Researcher: The target is a peptidyl-prolyl cis-trans isomerase from a flowering plant (Mesangiospermae): MGKDSKAKDSGAKGKGKQAAGGSEDGASKGKGKGGKGDGLGTCTYVKARHILCEKQSKINEAYKKLQEGWLDSGDKVPPAEFAKVAAAYSECPSGKKGGDLGWFPRGKMAGPFQEVAFNTPVGVTSAPFKSTHGYHIILSEGRKN

The starting design is a minibinder of 63 residues: SEEEIYREYMFHEPDGMSDKDLRAGIEAAEALLSDPESAAELDDIERRFFRRALRLMRRALAR

Computed backbone of the complex, before any changes:
């Protein structure tokens, strides 16, 4: 299989996978391709903002603002606009700083927040998700080792 | 600082924390909430956040 996998998983079209079976790497996976790097690469630190609400209805309200302003049009949410929504809706102390969490390391403990934060591409806003602390939306702003 | 405390709790799910880490997190949040100077600096959002974090950690520790 090699690393030249652009047609690596070419899906079968009547003719088999053409001479190179399974280099259709692309992007068939939800988190990225390849399964190990996900297109994002492995990193030990991310920079992110988030919005936290105890109630699902409130986080959904915040998300609707981001959808109406940007996501429904296929646009990325600008960090400054995310920050305004976080200041208005977030129930985390970071909301006073536009949801900014700064840089933080991949932790030893499993958790939905870490999973989303480390699997959200830079510039992308996640959909709402639940943790034991409530409901979150994350905007990824950076990744590094 | 307060920022460091809430960042630590946002990245730790209480059900996945060791008892040692739960006790440390509980102690930190209790100190923040009970010390008169630090408690006076918290607004209602911050106080609610740390009180909720305390409840979750105490529940996890008491399992």
């Amino acid at each position: 299989m090699g690393k030249d996998s652009k047609a690596k998983d070419s899906g079968a079209k009547g003719k088999g996978k053409q001479a190179a079976g399974g280099s259709e790497d692309g992007a068939s996976k939800g988190k990225g391709k390849g399964g190990k790097g996900d297109g994002l690469g492995t990193c030990t630190y991310v920079k992110a903002r988030h919005i936290l609400c105890e109630k699902q209805s409130k986080i959904n309200e915040a998300y609707k603002k981001l959808q109406e302003g940007w996501l429904d049009s296929g646009d990325k949410v600008p960090p400054a606009e995310f920050a305004k929504v976080a200041a208005a809706y977030s129930e985390c102390p970071s909301g006073k700083k536009g949801g900014d969490l700064g840089w933080f390391p991949r932790g030893k403990m499993a958790g939905p927040f870490q999973e989303v934060a480390f699997n959200t591409p830079v510039g992308v806003t996640s959909a709402p998700f639940k943790s034991t602390h409530g409901y979150h939306i994350i905007l990824s702003e950076g990744r590094k080792n | 600082s307060e920022e460091e405390i809430y960042r630590e709790y946002m990245f730790h799910e209480p059900d996945g924390m060791s008892d040692k880490d739960l006790r440390a997190g509980i102690e930190a949040a209790e100190a923040l909430l009970s010390d008169p100077e630090s408690a006076a600096e918290l607004d209602d959002i911050e106080r609610r956040f740390f009180r909720r974090a305390l409840r979750l950690m105490r529940r996890a520790l008491a399992r």

Where do they meet?

Modeller: All structures here come from a model, and the effects on binding are predicted by scoring them, not measured. The site is a largely nonpolar hollow formed by target H50, L52, L101, F104 and F113. Target C92, P93 and S94 line one edge, and T132 and H133 another. The binder's first helix supplies Y6, M10 and F11, the next loop follows target T132 and H133, and the fourth helix adds F49 and salt bridges to target E54 and K96.

Researcher: What happens to the binder with E2V, M10F, P14G and F49A?

Modeller: E2 grazes target P93, M10 rests against target H50, L52 and H133, P14 meets that same H133, and F49 covers target L52, C92 and P93. The mutant is far inferior by the score and has no reliable pose. Alanine probably leaves a gap, but no swap is isolated.

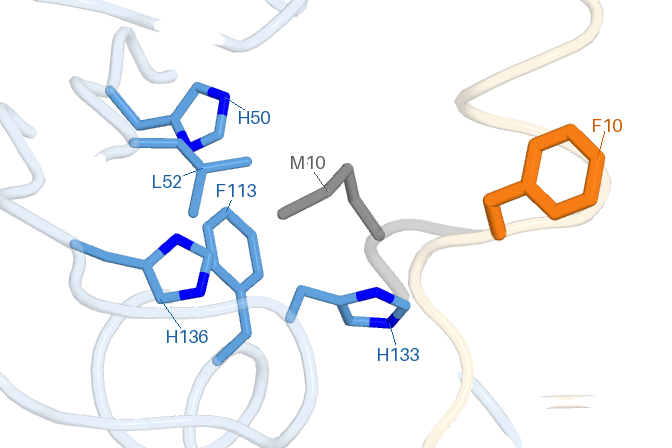
M10F overlaid on the earlier pose near target H50, L52 and H133, with the old side chain gray, the new one orange and target residues blue. These views use one predicted model apiece and draw its polar contacts as dashes; only those that persist from model to model count as bonds in the text.

Researcher: And Y6E alone?

Modeller: Y6 lies across target C92, P93 and S94. The predicted effect is strongly negative, and the model cannot place the binder with confidence. Aromatic rings stack well on proline, and glutamate likely gives up that packing.

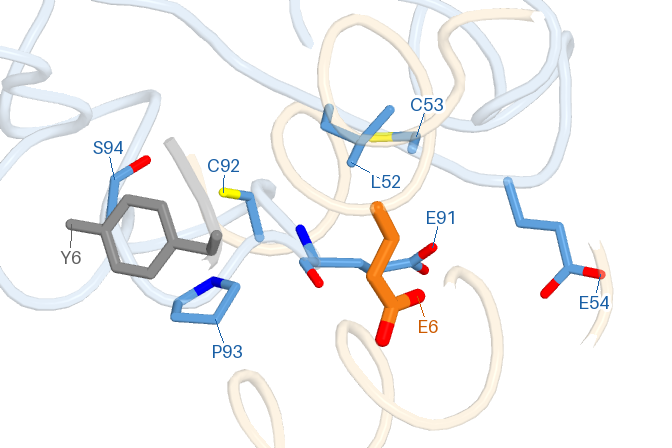
Y6E overlaid on the earlier pose, beside target C92, P93 and S94.

Researcher: What about E2D, F11W, E13P and F49N?

Modeller: E2 and F49 sit by target P93, F11 nestles among target L101, F104 and F113, and E13 touches target P112 and hydrogen-bonds to T132. The calculation heavily disfavors this mutant. Its pose is uncertain, though proline cannot reproduce glutamate's side-chain hydrogen bonds, and asparagine offers little nonpolar surface.

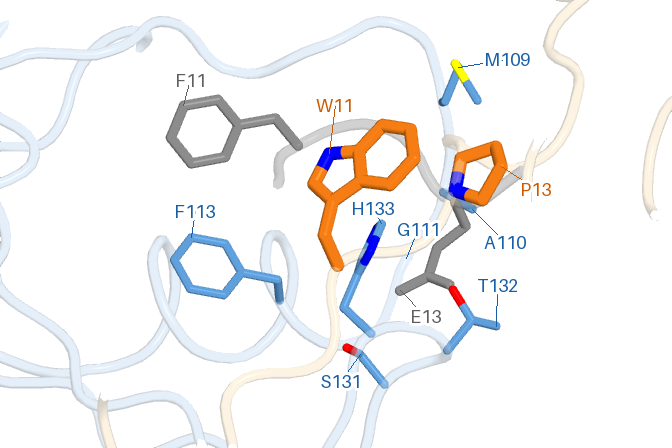
F11W and E13P overlaid on the earlier pose, near target F113, T132 and H133.

Researcher: How do E2G, F11E, D43E and E46P fare?

Modeller: E2 is peripheral and F11 occupies the hollow. D43 and E46 pair with target K96, and E46 also touches target P93. By the model, this mutant is much less likely to bind. No dependable pose emerges, and a buried charge or a proline within a helix could each be responsible.

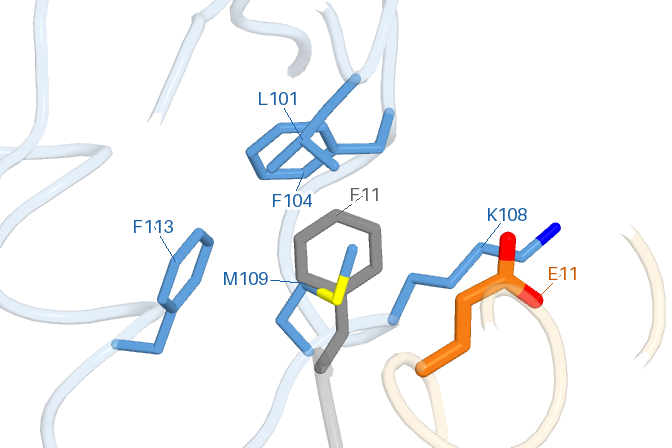
F11E with target L101, F104 and F113.

Researcher: Take M10S, H12V, E13Y and R52H.

Modeller: M10 lines the hollow, while H12, E13 and R52 hydrogen-bond along target T132 and H133. R52 also forms a salt bridge with target E54. The predicted effect is large and negative. There is no trustworthy placement, perhaps because packing and polar anchoring suffer together.

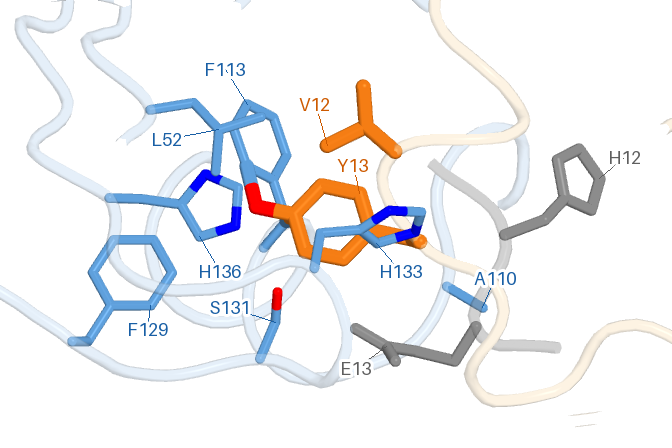
E13Y and H12V near target F113, S131 and H133.

Researcher: What of Y6F with F49V?

Modeller: Both original rings press on target C92 and P93. By the score, the mutant is greatly inferior, and its pose is unresolved. The lost hydroxyl, the smaller side chain at 49, or both may matter.

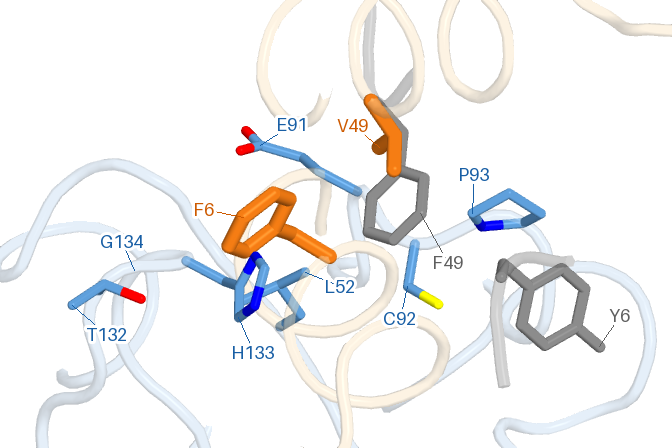
Y6F and F49V overlaid on the earlier pose, with target L52, C92 and P93.

Researcher: And Y9F with G16A?

Modeller: Y9 makes a backbone hydrogen bond to target H133, and G16 has no steady contact. The calculation favors this mutant, which becomes the current lead. F9 keeps the bond and also leans against H133, while A16 still lacks a steady partner. Added packing or a stiffer loop could explain the gain, but the swaps cannot be separated.

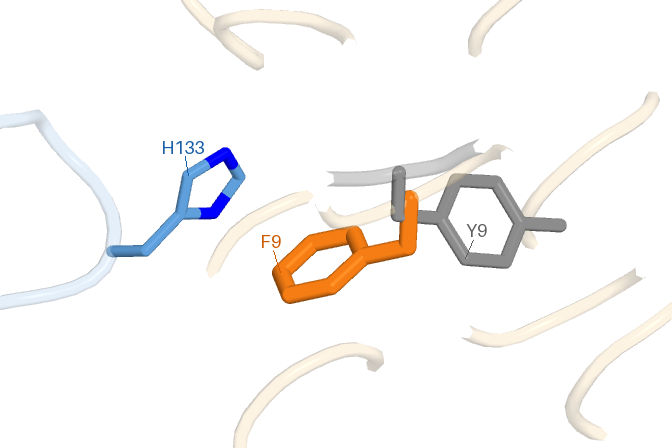
Y9F beside target H133.

Researcher: What does Y6E do on this lead?

Modeller: Y6 still spans target C92, P93 and S94. The predicted effect is negative. E6 touches P93 and hydrogen-bonds to the S94 backbone, which apparently does not make up for the ring's broader contact.

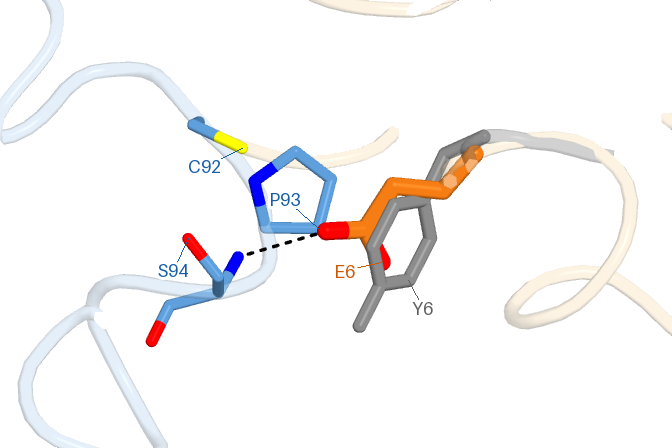
Y6E near target C92, P93 and S94, with the old binder overlaid on the new pose.

Researcher: How about M10L?

Modeller: In the current lead, M10 contacts target H50 and H133. The mutant is superior by the score, so L10 is carried forward with F9 and A16. Leucine keeps both contacts and also reaches target L101 and F113. Its branched, less flexible side chain probably fills the hollow more snugly.

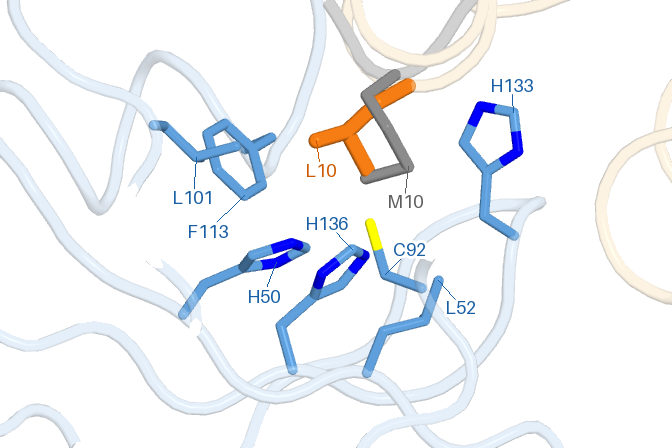
M10L among target H50, L101, F113 and H133.

Researcher: Consider Y6F, E13F, E27S and I45S.

Modeller: Y6 covers the edge around target P93, E13 touches target G111 and hydrogen-bonds to T132, and I45 rests on target E91. E27 has no regular partner. The model makes this mutant far less likely to bind and finds no convincing pose. Losing E13's hydrogen bond is one possible cause.

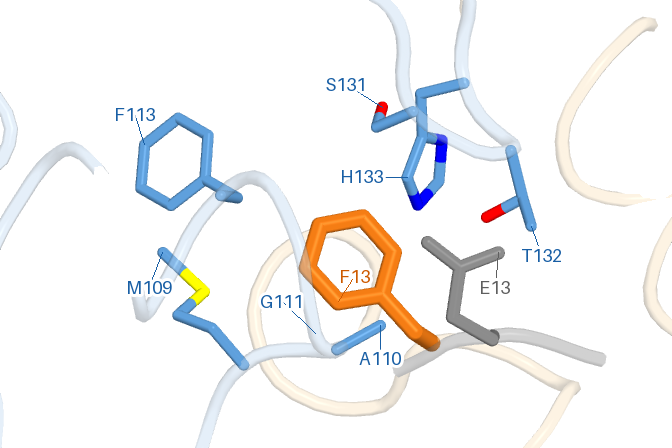
E13F near target G111, T132 and H133.

Researcher: And I5M?

Modeller: I5 makes no lasting target contact. The score is essentially unchanged, and the current lead keeps isoleucine. M5 finds no steady contact either, which may be why it matters little. A salt bridge appears between binder R55 and target E54, without evident benefit.

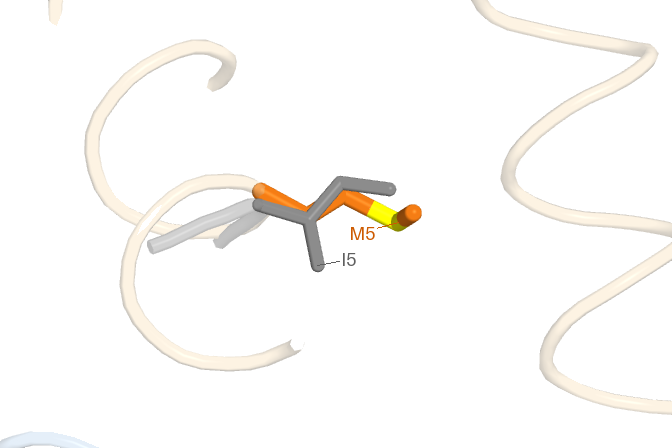
I5M, with no target residue close enough to draw.

Researcher: What follows from E8F, E13F, I45D and F49Y?

Modeller: E8 has no stable partner. E13 meets target G111 and T132, I45 meets target E91, and F49 covers target L52, C92 and P93. This combination is strongly disfavored by the calculation. With no reliable pose, the reasons are tentative: aspartate may repel E91, and phenylalanine's ring cannot replace the hydrogen bond to T132.

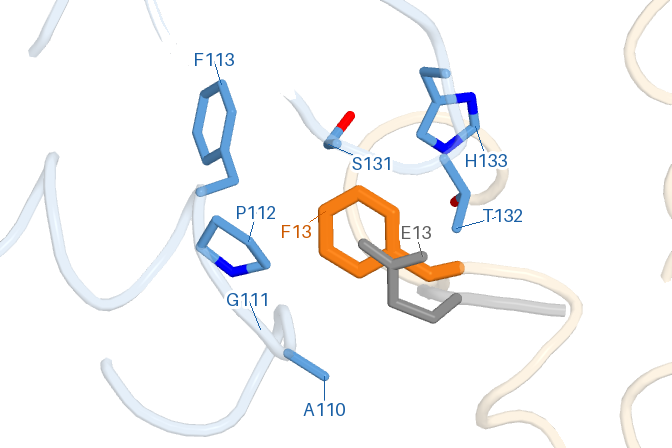
E13F beside target G111, P112 and T132.

Researcher: What about Y6F with I45T?

Modeller: Y6 touches target C92, P93 and S94, and I45 touches target E91. The predicted effect is sharply negative. Yet both replacements keep those contacts, and F6 adds target L101, so the contacts do not explain the result.

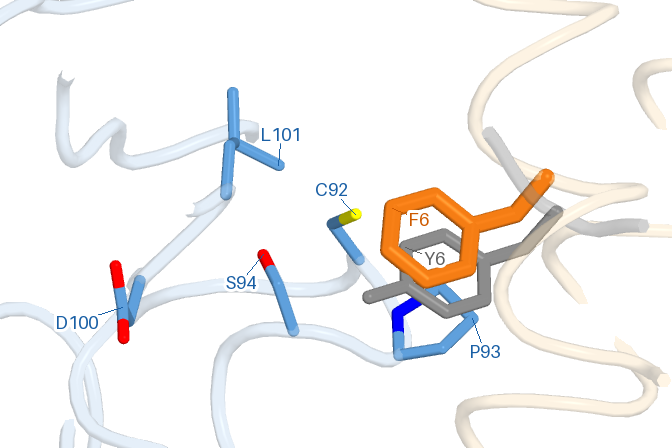
Y6F with target C92, P93, S94 and L101.

Researcher: And Y6E with H12Q?

Modeller: Y6 has those same partners, while H12 only brushes target K108 and H133. The mutant is much inferior by the score. E6 touches target P93 and bonds to the S94 backbone, and Q12 skims target T132 and H133. Reduced packing at position 6 may contribute.

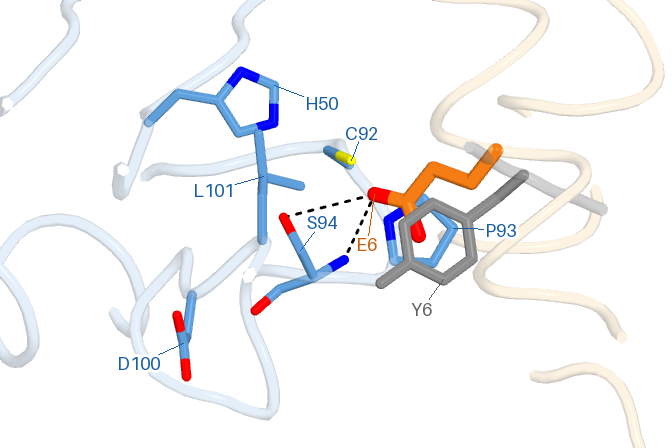
Y6E near target C92, P93 and S94.

Researcher: How does Y6E behave by itself, now that the lead has L10?

Modeller: It again replaces the ring over target C92, P93 and S94. The mutant is less likely to bind, by the model. E6 contacts C92 and P93 but not S94. The drop is milder than with H12Q included, suggesting that H12Q carries its own cost in that pair.

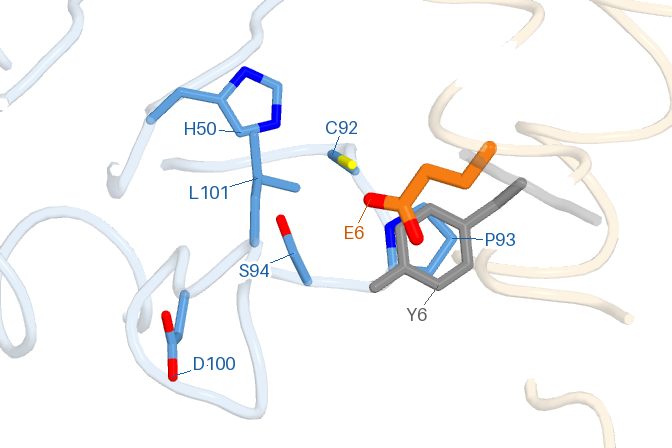
Y6E beside target C92, P93, S94 and L101.

Researcher: Take E8L, L10F, F11W and R48S.

Modeller: E8 lacks a steady contact, L10 and F11 fill the hollow, and R48 pairs with target E54. The calculation disfavors this mutant by a wide margin. F10 merely grazes target L101, W11 shifts to target H50, C92 and F113, and neither L8 nor S48 holds a contact. The binder's loop gains contacts with target K108, S131 and T132, but Y6 loses target S94 and R7 loses its bond to target L101. The larger rings plausibly push the helix out of position.

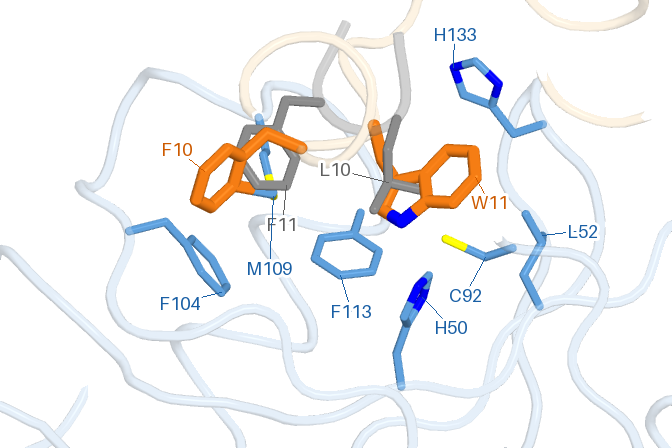
F11W and L10F among target H50, C92, F104 and F113.

Researcher: What about E2K, Y6E, E8R and F49Y?

Modeller: E2 and E8 have no steady contacts here. Y6 covers target C92, P93 and S94, and F49 covers target L52, C92 and P93. The predicted effect is positive, and all four swaps enter the current lead. E6 touches P93 and bonds to the S94 backbone, Y49 keeps the old ring's partners, and K2 and R8 gain none. Since Y6E alone is disfavored, its companions seem to compensate. The new positive charges might ease repulsion along an acidic helix, or Y49 might suit the space beside E6, but the contacts do not settle it.

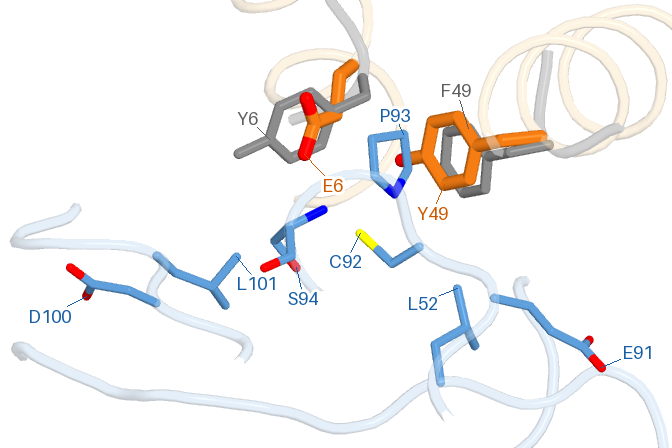
F49Y and Y6E with target L52, C92, P93 and S94.

Researcher: And E46I?

Modeller: E46 rests on target P93 and forms a salt bridge with target K96. By the model, binding becomes far less likely, and no pose is dependable. Isoleucine cannot pair with lysine, so the charge is probably important here.

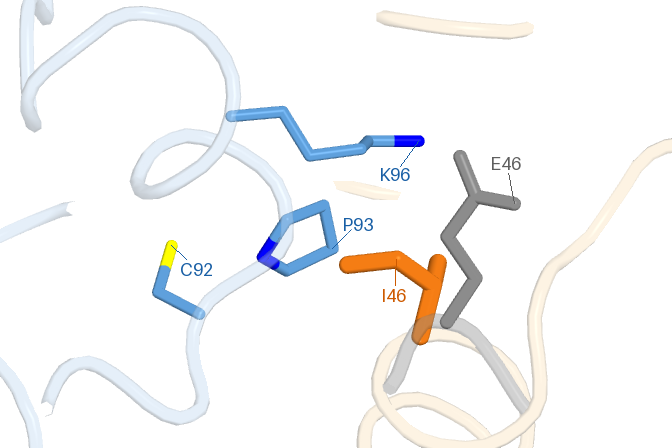
E46I overlaid on the earlier pose, near target C92, P93 and K96.

Researcher: What does F11V do?

Modeller: F11 sits against target F104 and F113. The mutant is far inferior by the score. V11 reaches only F104. Binder E6, R7 and P14 gain packing with target C92, L101 and H133, respectively, but R7 loses its hydrogen bonds to the target backbone at L101 and W103. Valine seems too short to span the aromatic patch, letting the helix shift.

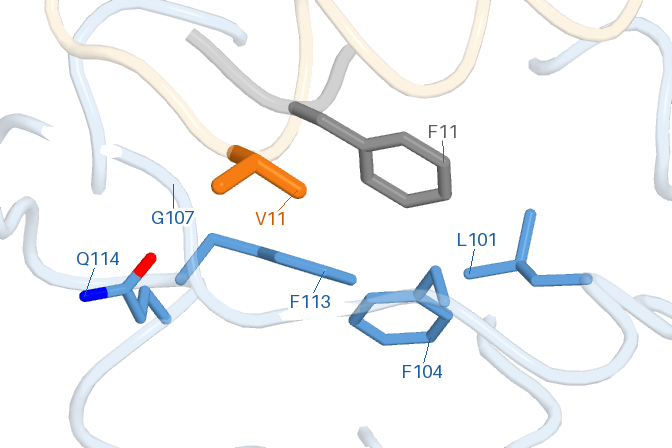
F11V near target L101, F104 and F113.

Researcher: Which design comes out best overall?

Modeller: It carries E2K, Y6E, E8R, Y9F, M10L, G16A and F49Y, and is far superior to the start by the score. Its interface is confidently predicted, with A16 now touching target M109. Its sequence is: SKEEIERRFLFHEPDAMSDKDLRAGIEAAEALLSDPESAAELDDIERRYFRRALRLMRRALAR

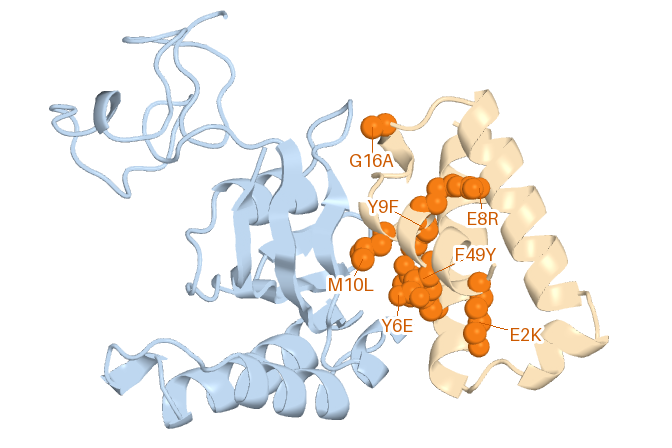
The final complex, with the target pale blue, the binder pale orange and side chains that differ from the start as orange spheres.

Researcher: So what does this target want from a binder?

Modeller: The predictions favor well-fitted nonpolar side chains in the hollow: leucine at binder position 10, against target H50, L101 and F113, and phenylalanine at 11, against target F104 and F113. They also favor keeping glutamate at 46, opposite target K96. Single swaps support each of these.

With less direct evidence, they favor an aromatic ring at 49 over target L52, C92 and P93, phenylalanine at 9 together with alanine at 16, and a loop that keeps H12 and E13 for hydrogen bonds to target H133 and T132. The best design also retains R7's bonds to the target backbone, I45 against target E91, and salt bridges from E3, D43 and R52 to target K97, K96 and E54, respectively.

Position 6 depends on context: tyrosine is favored over glutamate alone, which succeeds only alongside K2, R8 and Y49. The calculation argues against shrinking F11 or making position 46 nonpolar. Mutants with larger rings at 10 and 11, or small side chains at 49, are also disfavored, though always in company with other swaps.